Biochemist: The target is a DUF2098 domain-containing protein, with this sequence: MMTEQEKKQKKKKEGVKVTVKYDFIPELIGKLVAVEVDGKDDFLSGMIIDNSTFWIKFQDVNGRIVYLNKAYLKSIIPLK

The starting minibinder is: MSRARRIYEEYRRRFVERFGEEGREFIEENEEELFGRLEERLERMSEEEIRERIANLMRMLAEAFRALQ

A model of the two together, with the target as the first chain:
Amino acid sequence: MMTEQEKKQKKKKEGVKVTVKYDFIPELIGKLVAVEVDGKDDFLSGMIIDNSTFWIKFQDVNGRIVYLNKAYLKSIIPLK
Amino acid sequence: MSRARRIYEEYRRRFVERFGEEGREFIEENEEELFGRLEERLERMSEEEIRERIANLMRMLAEAFRALQ
């Protein structure tokens, strides 16, 4: 678990580098996506509901909530 | 045309027949980023495996399309 000091230090470094995006998931909140998960051959579809440092709150097309660990995602493809 | 793409086109035609013009637009918007990414991997599989993967892809697309309705 990160301490408050560690979070502040990361924030300062990223602020100094201004142009570096830290996380792209916020752009996808509320969008329907296809997700490719490590160890699975097929895409999952659903909506990204919320985002945290290591987890995505994902609602599949049947309404089930699943929390996806970002470390195991191979791709997230917005469906248009 | 690769073997995987020929099989994909077969399933794509059925999808368009099932869902009409809106379905065709949906699949056209998304197929490059989905099937296009899979094509090379699929070509290394057996025809049976290719059909299973594409059928699952089309099922996922059908679910997504209906959710957007």

Structural biologist: All the structures and binding effects we discuss are predicted, not measured.

Biochemist: What happens with binder changes N to H at position 30, L to F at 34 and A to T at 64?

Structural biologist: Predicted binding is much weaker. Originally, N30 rests against target L79 and hydrogen-bonds to the target's K80 backbone, L34 meets target F43 and I77, and A64 only grazes the surface. The variant cannot be placed reliably, so the cause is unclear.

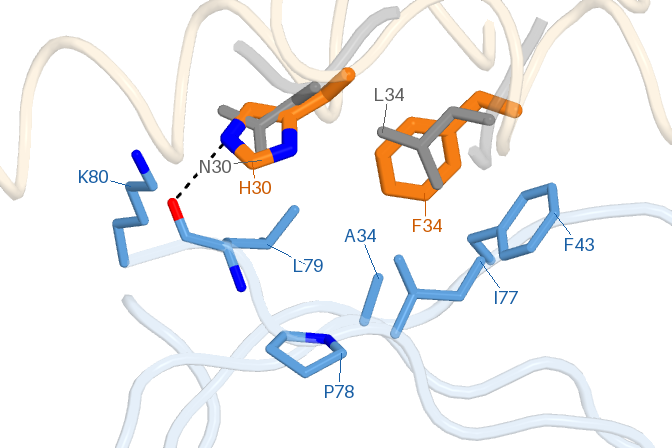
L to F at 34 and N to H at 30 near target F43, I77, L79 and K80, with old side chains gray, new ones orange and target residues blue. Each close-up shows one of several predicted models, with close polar atoms joined by dashes; some don't hold up in repeat predictions, and the text doesn't count them.

Biochemist: And N to F at position 30 with E to Q at 33?

Structural biologist: That is computed to be very unfavorable, with no dependable binding mode. Phenylalanine cannot supply asparagine's side-chain hydrogen bond, which may matter more than altering E33, a residue that just brushes target I77.

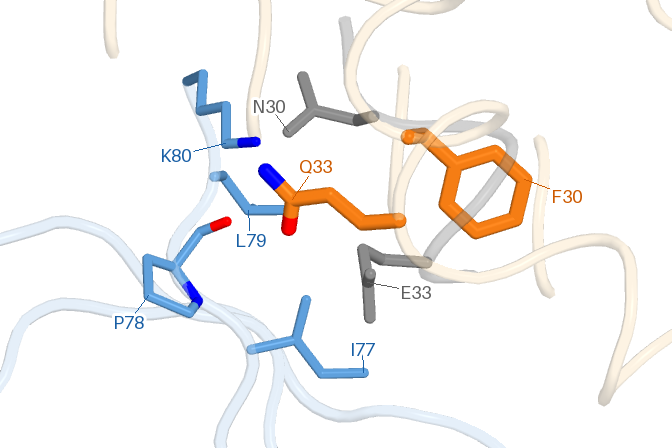
N to F at 30 and E to Q at 33, overlaid on the earlier pose beside target I77 through K80.

Biochemist: What about E to Y at position 33, R to I at 41 and L to M at 68?

Structural biologist: This is expected to be a weaker binder. Positions 33 and 68 keep similar contacts, but R41's salt bridge to target E36 disappears. Binder R37 takes up that pairing, apparently without compensating fully.

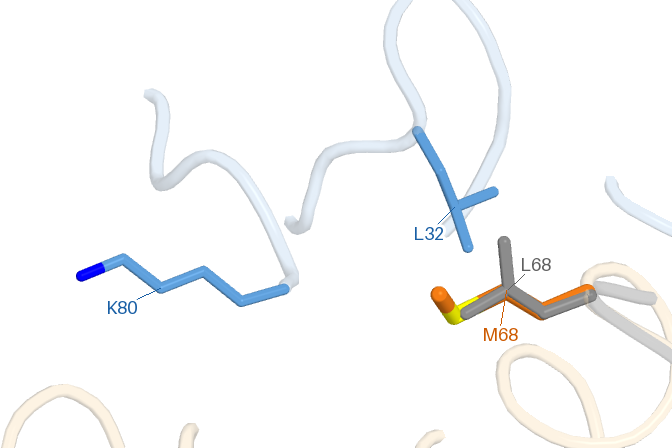
L to M at 68, with target L32 and K80.

Biochemist: How does L to F at position 34 fare with E to D at 63?

Structural biologist: The pair is predicted to be strongly deleterious. F34 reaches further, adding target A34 and L79, while binder N30 loses its packing against L79. The ring may displace a useful neighbor, though D63, which still meets target V61, could contribute.

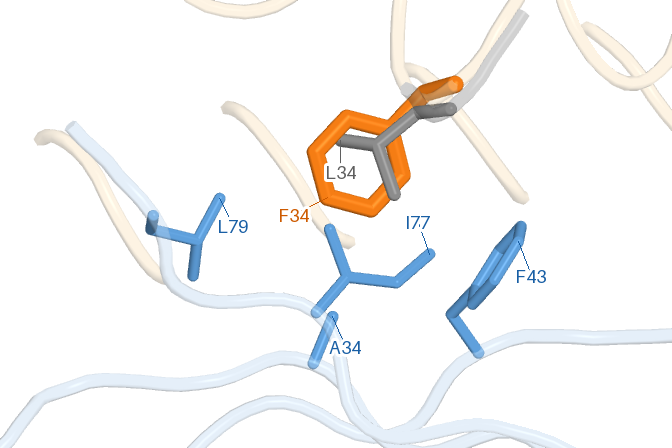
L to F at 34 among target A34, F43, I77 and L79.

Biochemist: Next is F to L at position 26, E to D at 33 and L to I at 68.

Structural biologist: Predicted binding is weaker. D33 gains a salt bridge to target K80 and leans on target I77, but binder L34 loses I77 and binder R53 stops packing against target D41. Those losses may outweigh the gains.

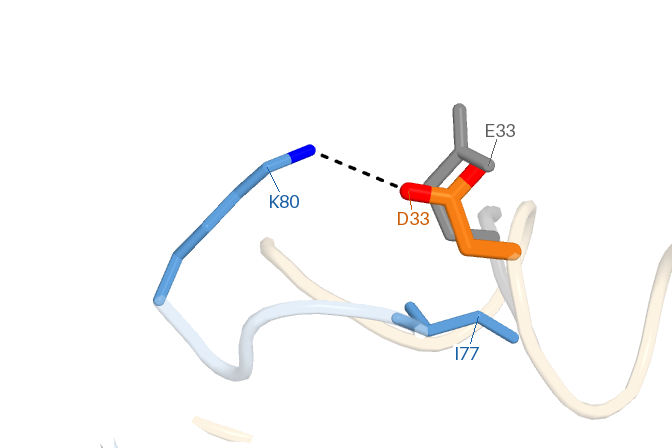
E to D at 33, with target I77 and K80.

Biochemist: And M to Q at position 60 with E to R at 63?

Structural biologist: This step is computed to be highly unfavorable. M60 lies against target F43, L44 and S45, whereas glutamine hydrogen-bonds to S45 instead. R63 retains target V61. Polar bonds seem a poor substitute for methionine's greasy surface, although the charge reversal could also hurt.

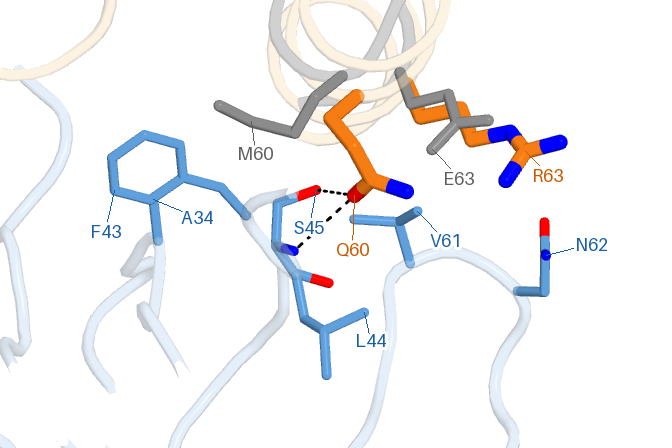
M to Q at 60 and E to R at 63 near target F43, S45 and V61.

Biochemist: What comes of N to W at position 30 and L to S at 68?

Structural biologist: The variant is expected to be a far weaker binder, and its placement is uncertain. Bulky tryptophan may not fit where N30 meets the target backbone, and serine offers little to replace L68's hydrophobic contact with target L32.

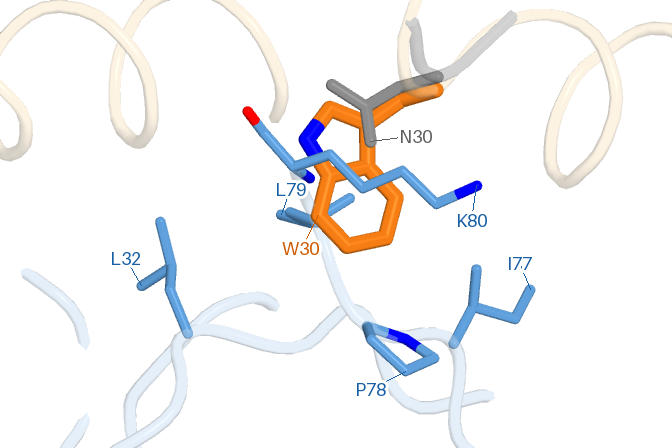
N to W at 30, superimposed on the earlier pose near target L79 and K80.

Biochemist: Take R to W at position 41, N to D at 56 and L to A at 68.

Structural biologist: Predicted binding is far weaker, with no trustworthy complex to inspect. Plausibly, tryptophan forfeits the bridge to target E36, aspartate repels target D42 where N56 hydrogen-bonds, and alanine falls short of target L32.

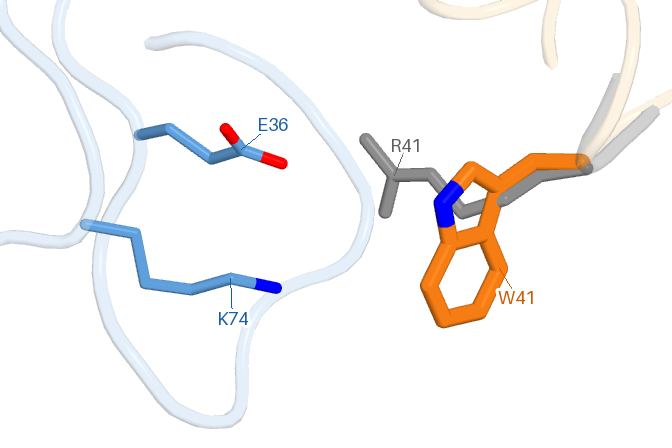
R to W at 41, laid over the earlier pose beside target E36 and K74.

Biochemist: What about E to R at position 25, E to K at 33 and R to E at 59?

Structural biologist: Together they are predicted to be neutral, so the starting design remains the incumbent. K33 contacts target I77 and hydrogen-bonds to the target's P78 backbone, without evident net benefit. Positions 25 and 59 make no lasting target contact.

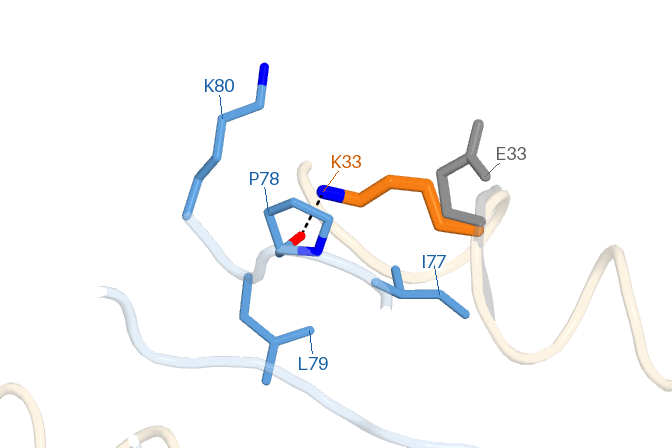
E to K at 33 alongside target I77 through K80.

Biochemist: And E to R at position 29, with R to L at both 41 and 53?

Structural biologist: That is predicted to be severely deleterious. No reliable arrangement emerges, but the original arginines pair with target E36 and D42, and leucines cannot complement those acids.

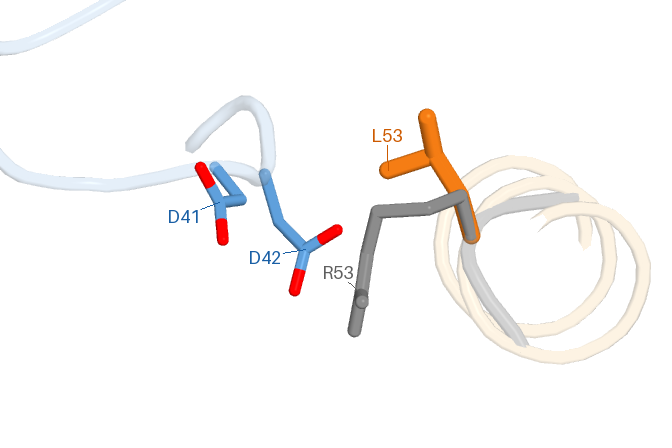
R to L at 53, overlaid on the earlier pose with target D41 and D42.

Biochemist: How about F to Y at position 26 and R to M at 53?

Structural biologist: Predicted binding is again much weaker, and the geometry is unresolved. F26 only skims target K80, so removing R53's charge beside target D41 and D42 is the likelier cause, though it is not isolated.

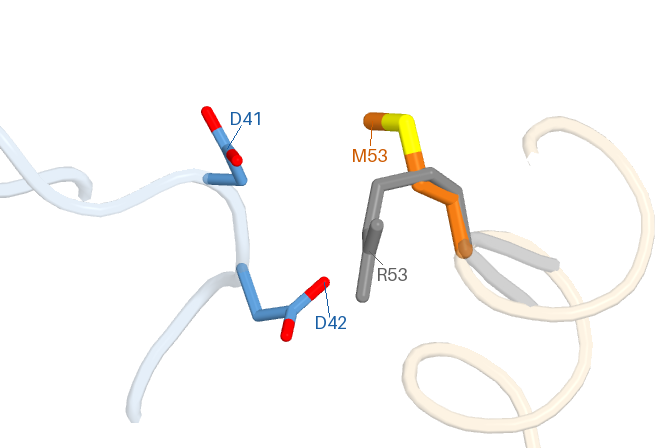
R to M at 53, superimposed on the earlier pose near target D41 and D42.

Biochemist: What follows from R to K at position 37 and A to V at 67?

Structural biologist: This is expected to be a stronger binder, and it becomes the incumbent. A67 hardly reaches target V61, while valine nestles against both V61 and target L32, plausibly filling a hydrophobic gap. K37, like the arginine, makes only glancing contacts. Either change could contribute.

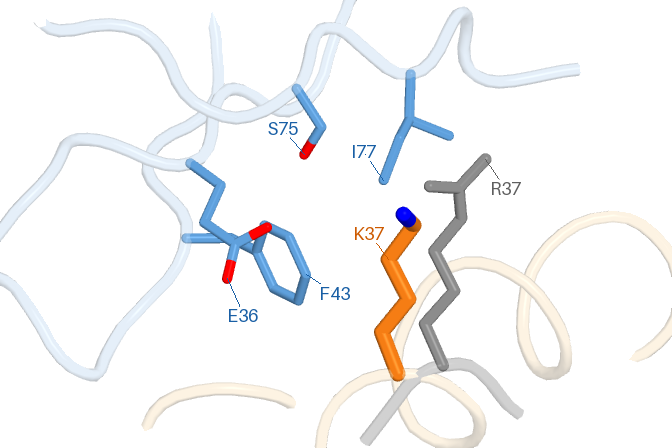
R to K at 37, with target E36, F43, S75 and I77.

Biochemist: From there, what do R to K at position 41 and L to I at 68 do?

Structural biologist: They are predicted to be neutral and are not kept. K41 loses the bridge to target E36, and I68 loosens against target L32. Escaping R41's repulsion from target K74 might offset that, but the contacts don't settle it.

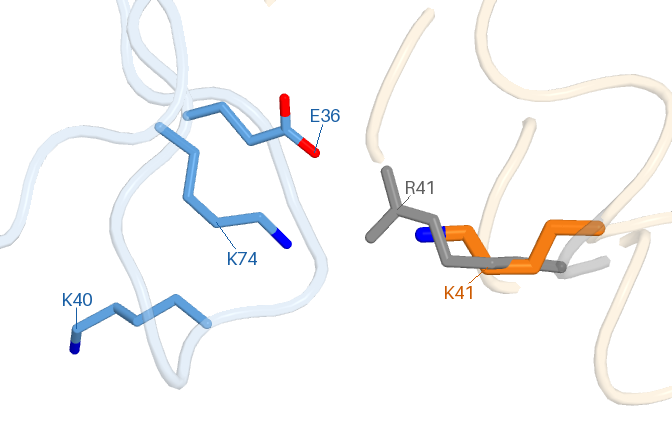
R to K at 41 near target E36, K40 and K74.

Biochemist: And E to R at position 25, E to A at 33 and M to V at 58?

Structural biologist: The step is computed to be favorable, and all three join the incumbent. Alanine gives up most of E33's contact with target I77, while positions 25 and 58 stay off the interface. Binder L57 regains packing against target F43, suggesting a subtle repositioning, but no direct contact explains the gain.

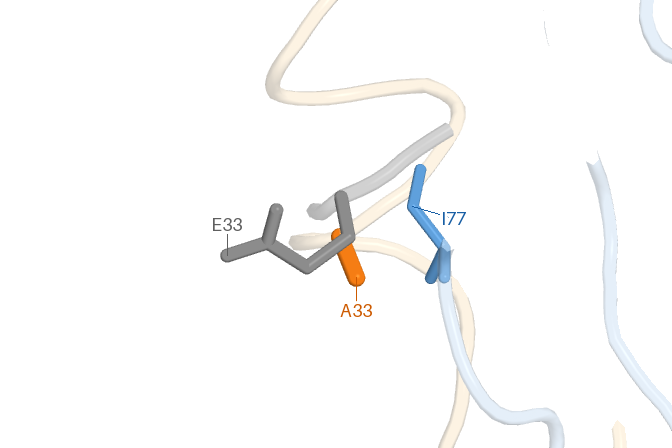
E to A at 33 beside target I77.

Biochemist: What about E to L at position 9, K to R at 37 and I to V at 54?

Structural biologist: Predicted binding is essentially unchanged, so the incumbent stays. R37 settles against target I77, which lysine only grazes. The other positions have no steady target contact, before or after.

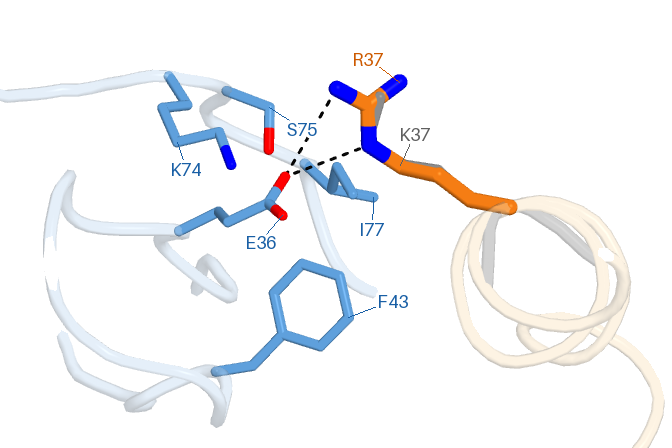
K to R at 37, with target E36, F43 and I77.

Biochemist: And just K to R at position 37 with I to V at 54?

Structural biologist: That too is predicted to be neutral and is set aside. Here R37 forms a salt bridge with target E36. Its shifting partners suggest an adaptable edge position where either basic residue serves.

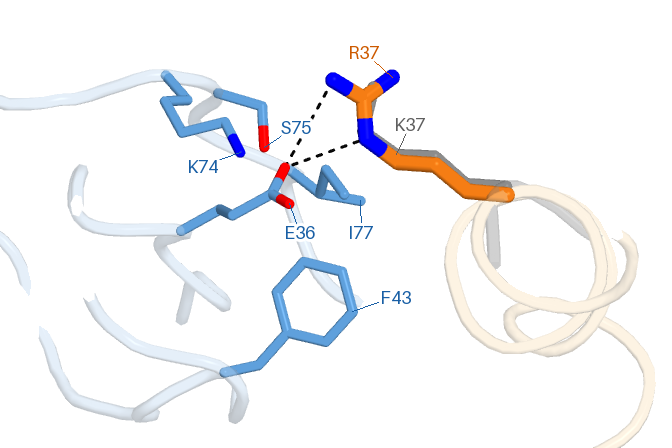
K to R at 37 near target E36, K74 and S75.

Biochemist: What happens with L to I at position 57 and M to F at 60?

Structural biologist: The pair is computed to be very unfavorable, leaving no credible docked arrangement. Both original residues press against target F43. Isoleucine branches nearer the backbone and phenylalanine is stiffer and bulkier, so shape probably matters alongside hydrophobicity.

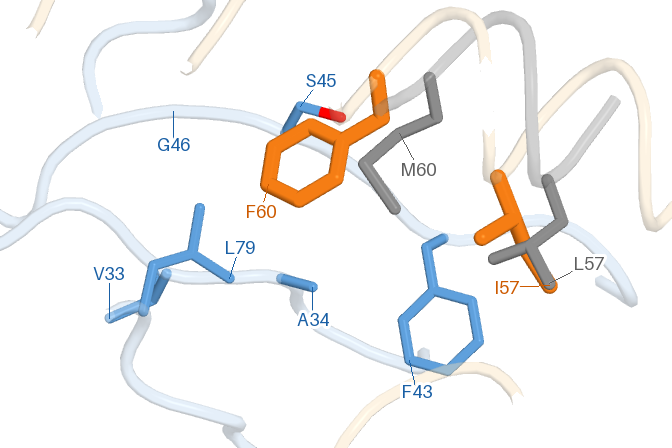
M to F at 60 and L to I at 57 near target A34, F43 and S45.

Biochemist: Which design comes out best overall?

Structural biologist: The incumbent carrying R25, A33, K37, V58 and V67, which is expected to be a much stronger binder than the start: MSRARRIYEEYRRRFVERFGEEGRRFIEENEEALFGKLEERLERMSEEEIRERIANLVRMLAEAFRVLQ

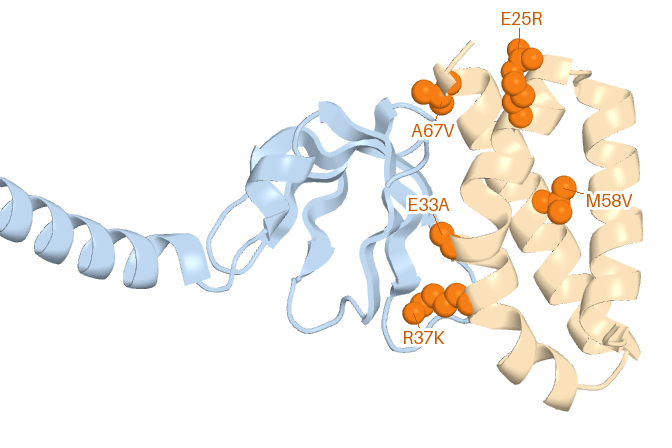
The final complex, with the target pale blue, the binder pale orange and side chains differing from the start as orange spheres.

Biochemist: So what does this target want from a binder?

Structural biologist: The predictions favor a fitted hydrophobic center on the binder's second and third helices: leucines at 34, 38 and 57 and flexible methionine at 60 around target F43. Binder E63 and V67 cover target V61, and binder L68 covers target L32.

Around that center, they favor asparagines at 30 and 56 to hydrogen-bond with the target's K80 backbone and D42, arginine at 53 facing target D41 and D42, and a basic residue at 41. Position 37 appears to accept lysine or arginine, and 33 can be small.

They argue against aromatics at 30, 34 or 60, a polar replacement at 60, removing the positive charge at 41 or 53, and very small residues at 68. Each warning is an inference from changes made in combination.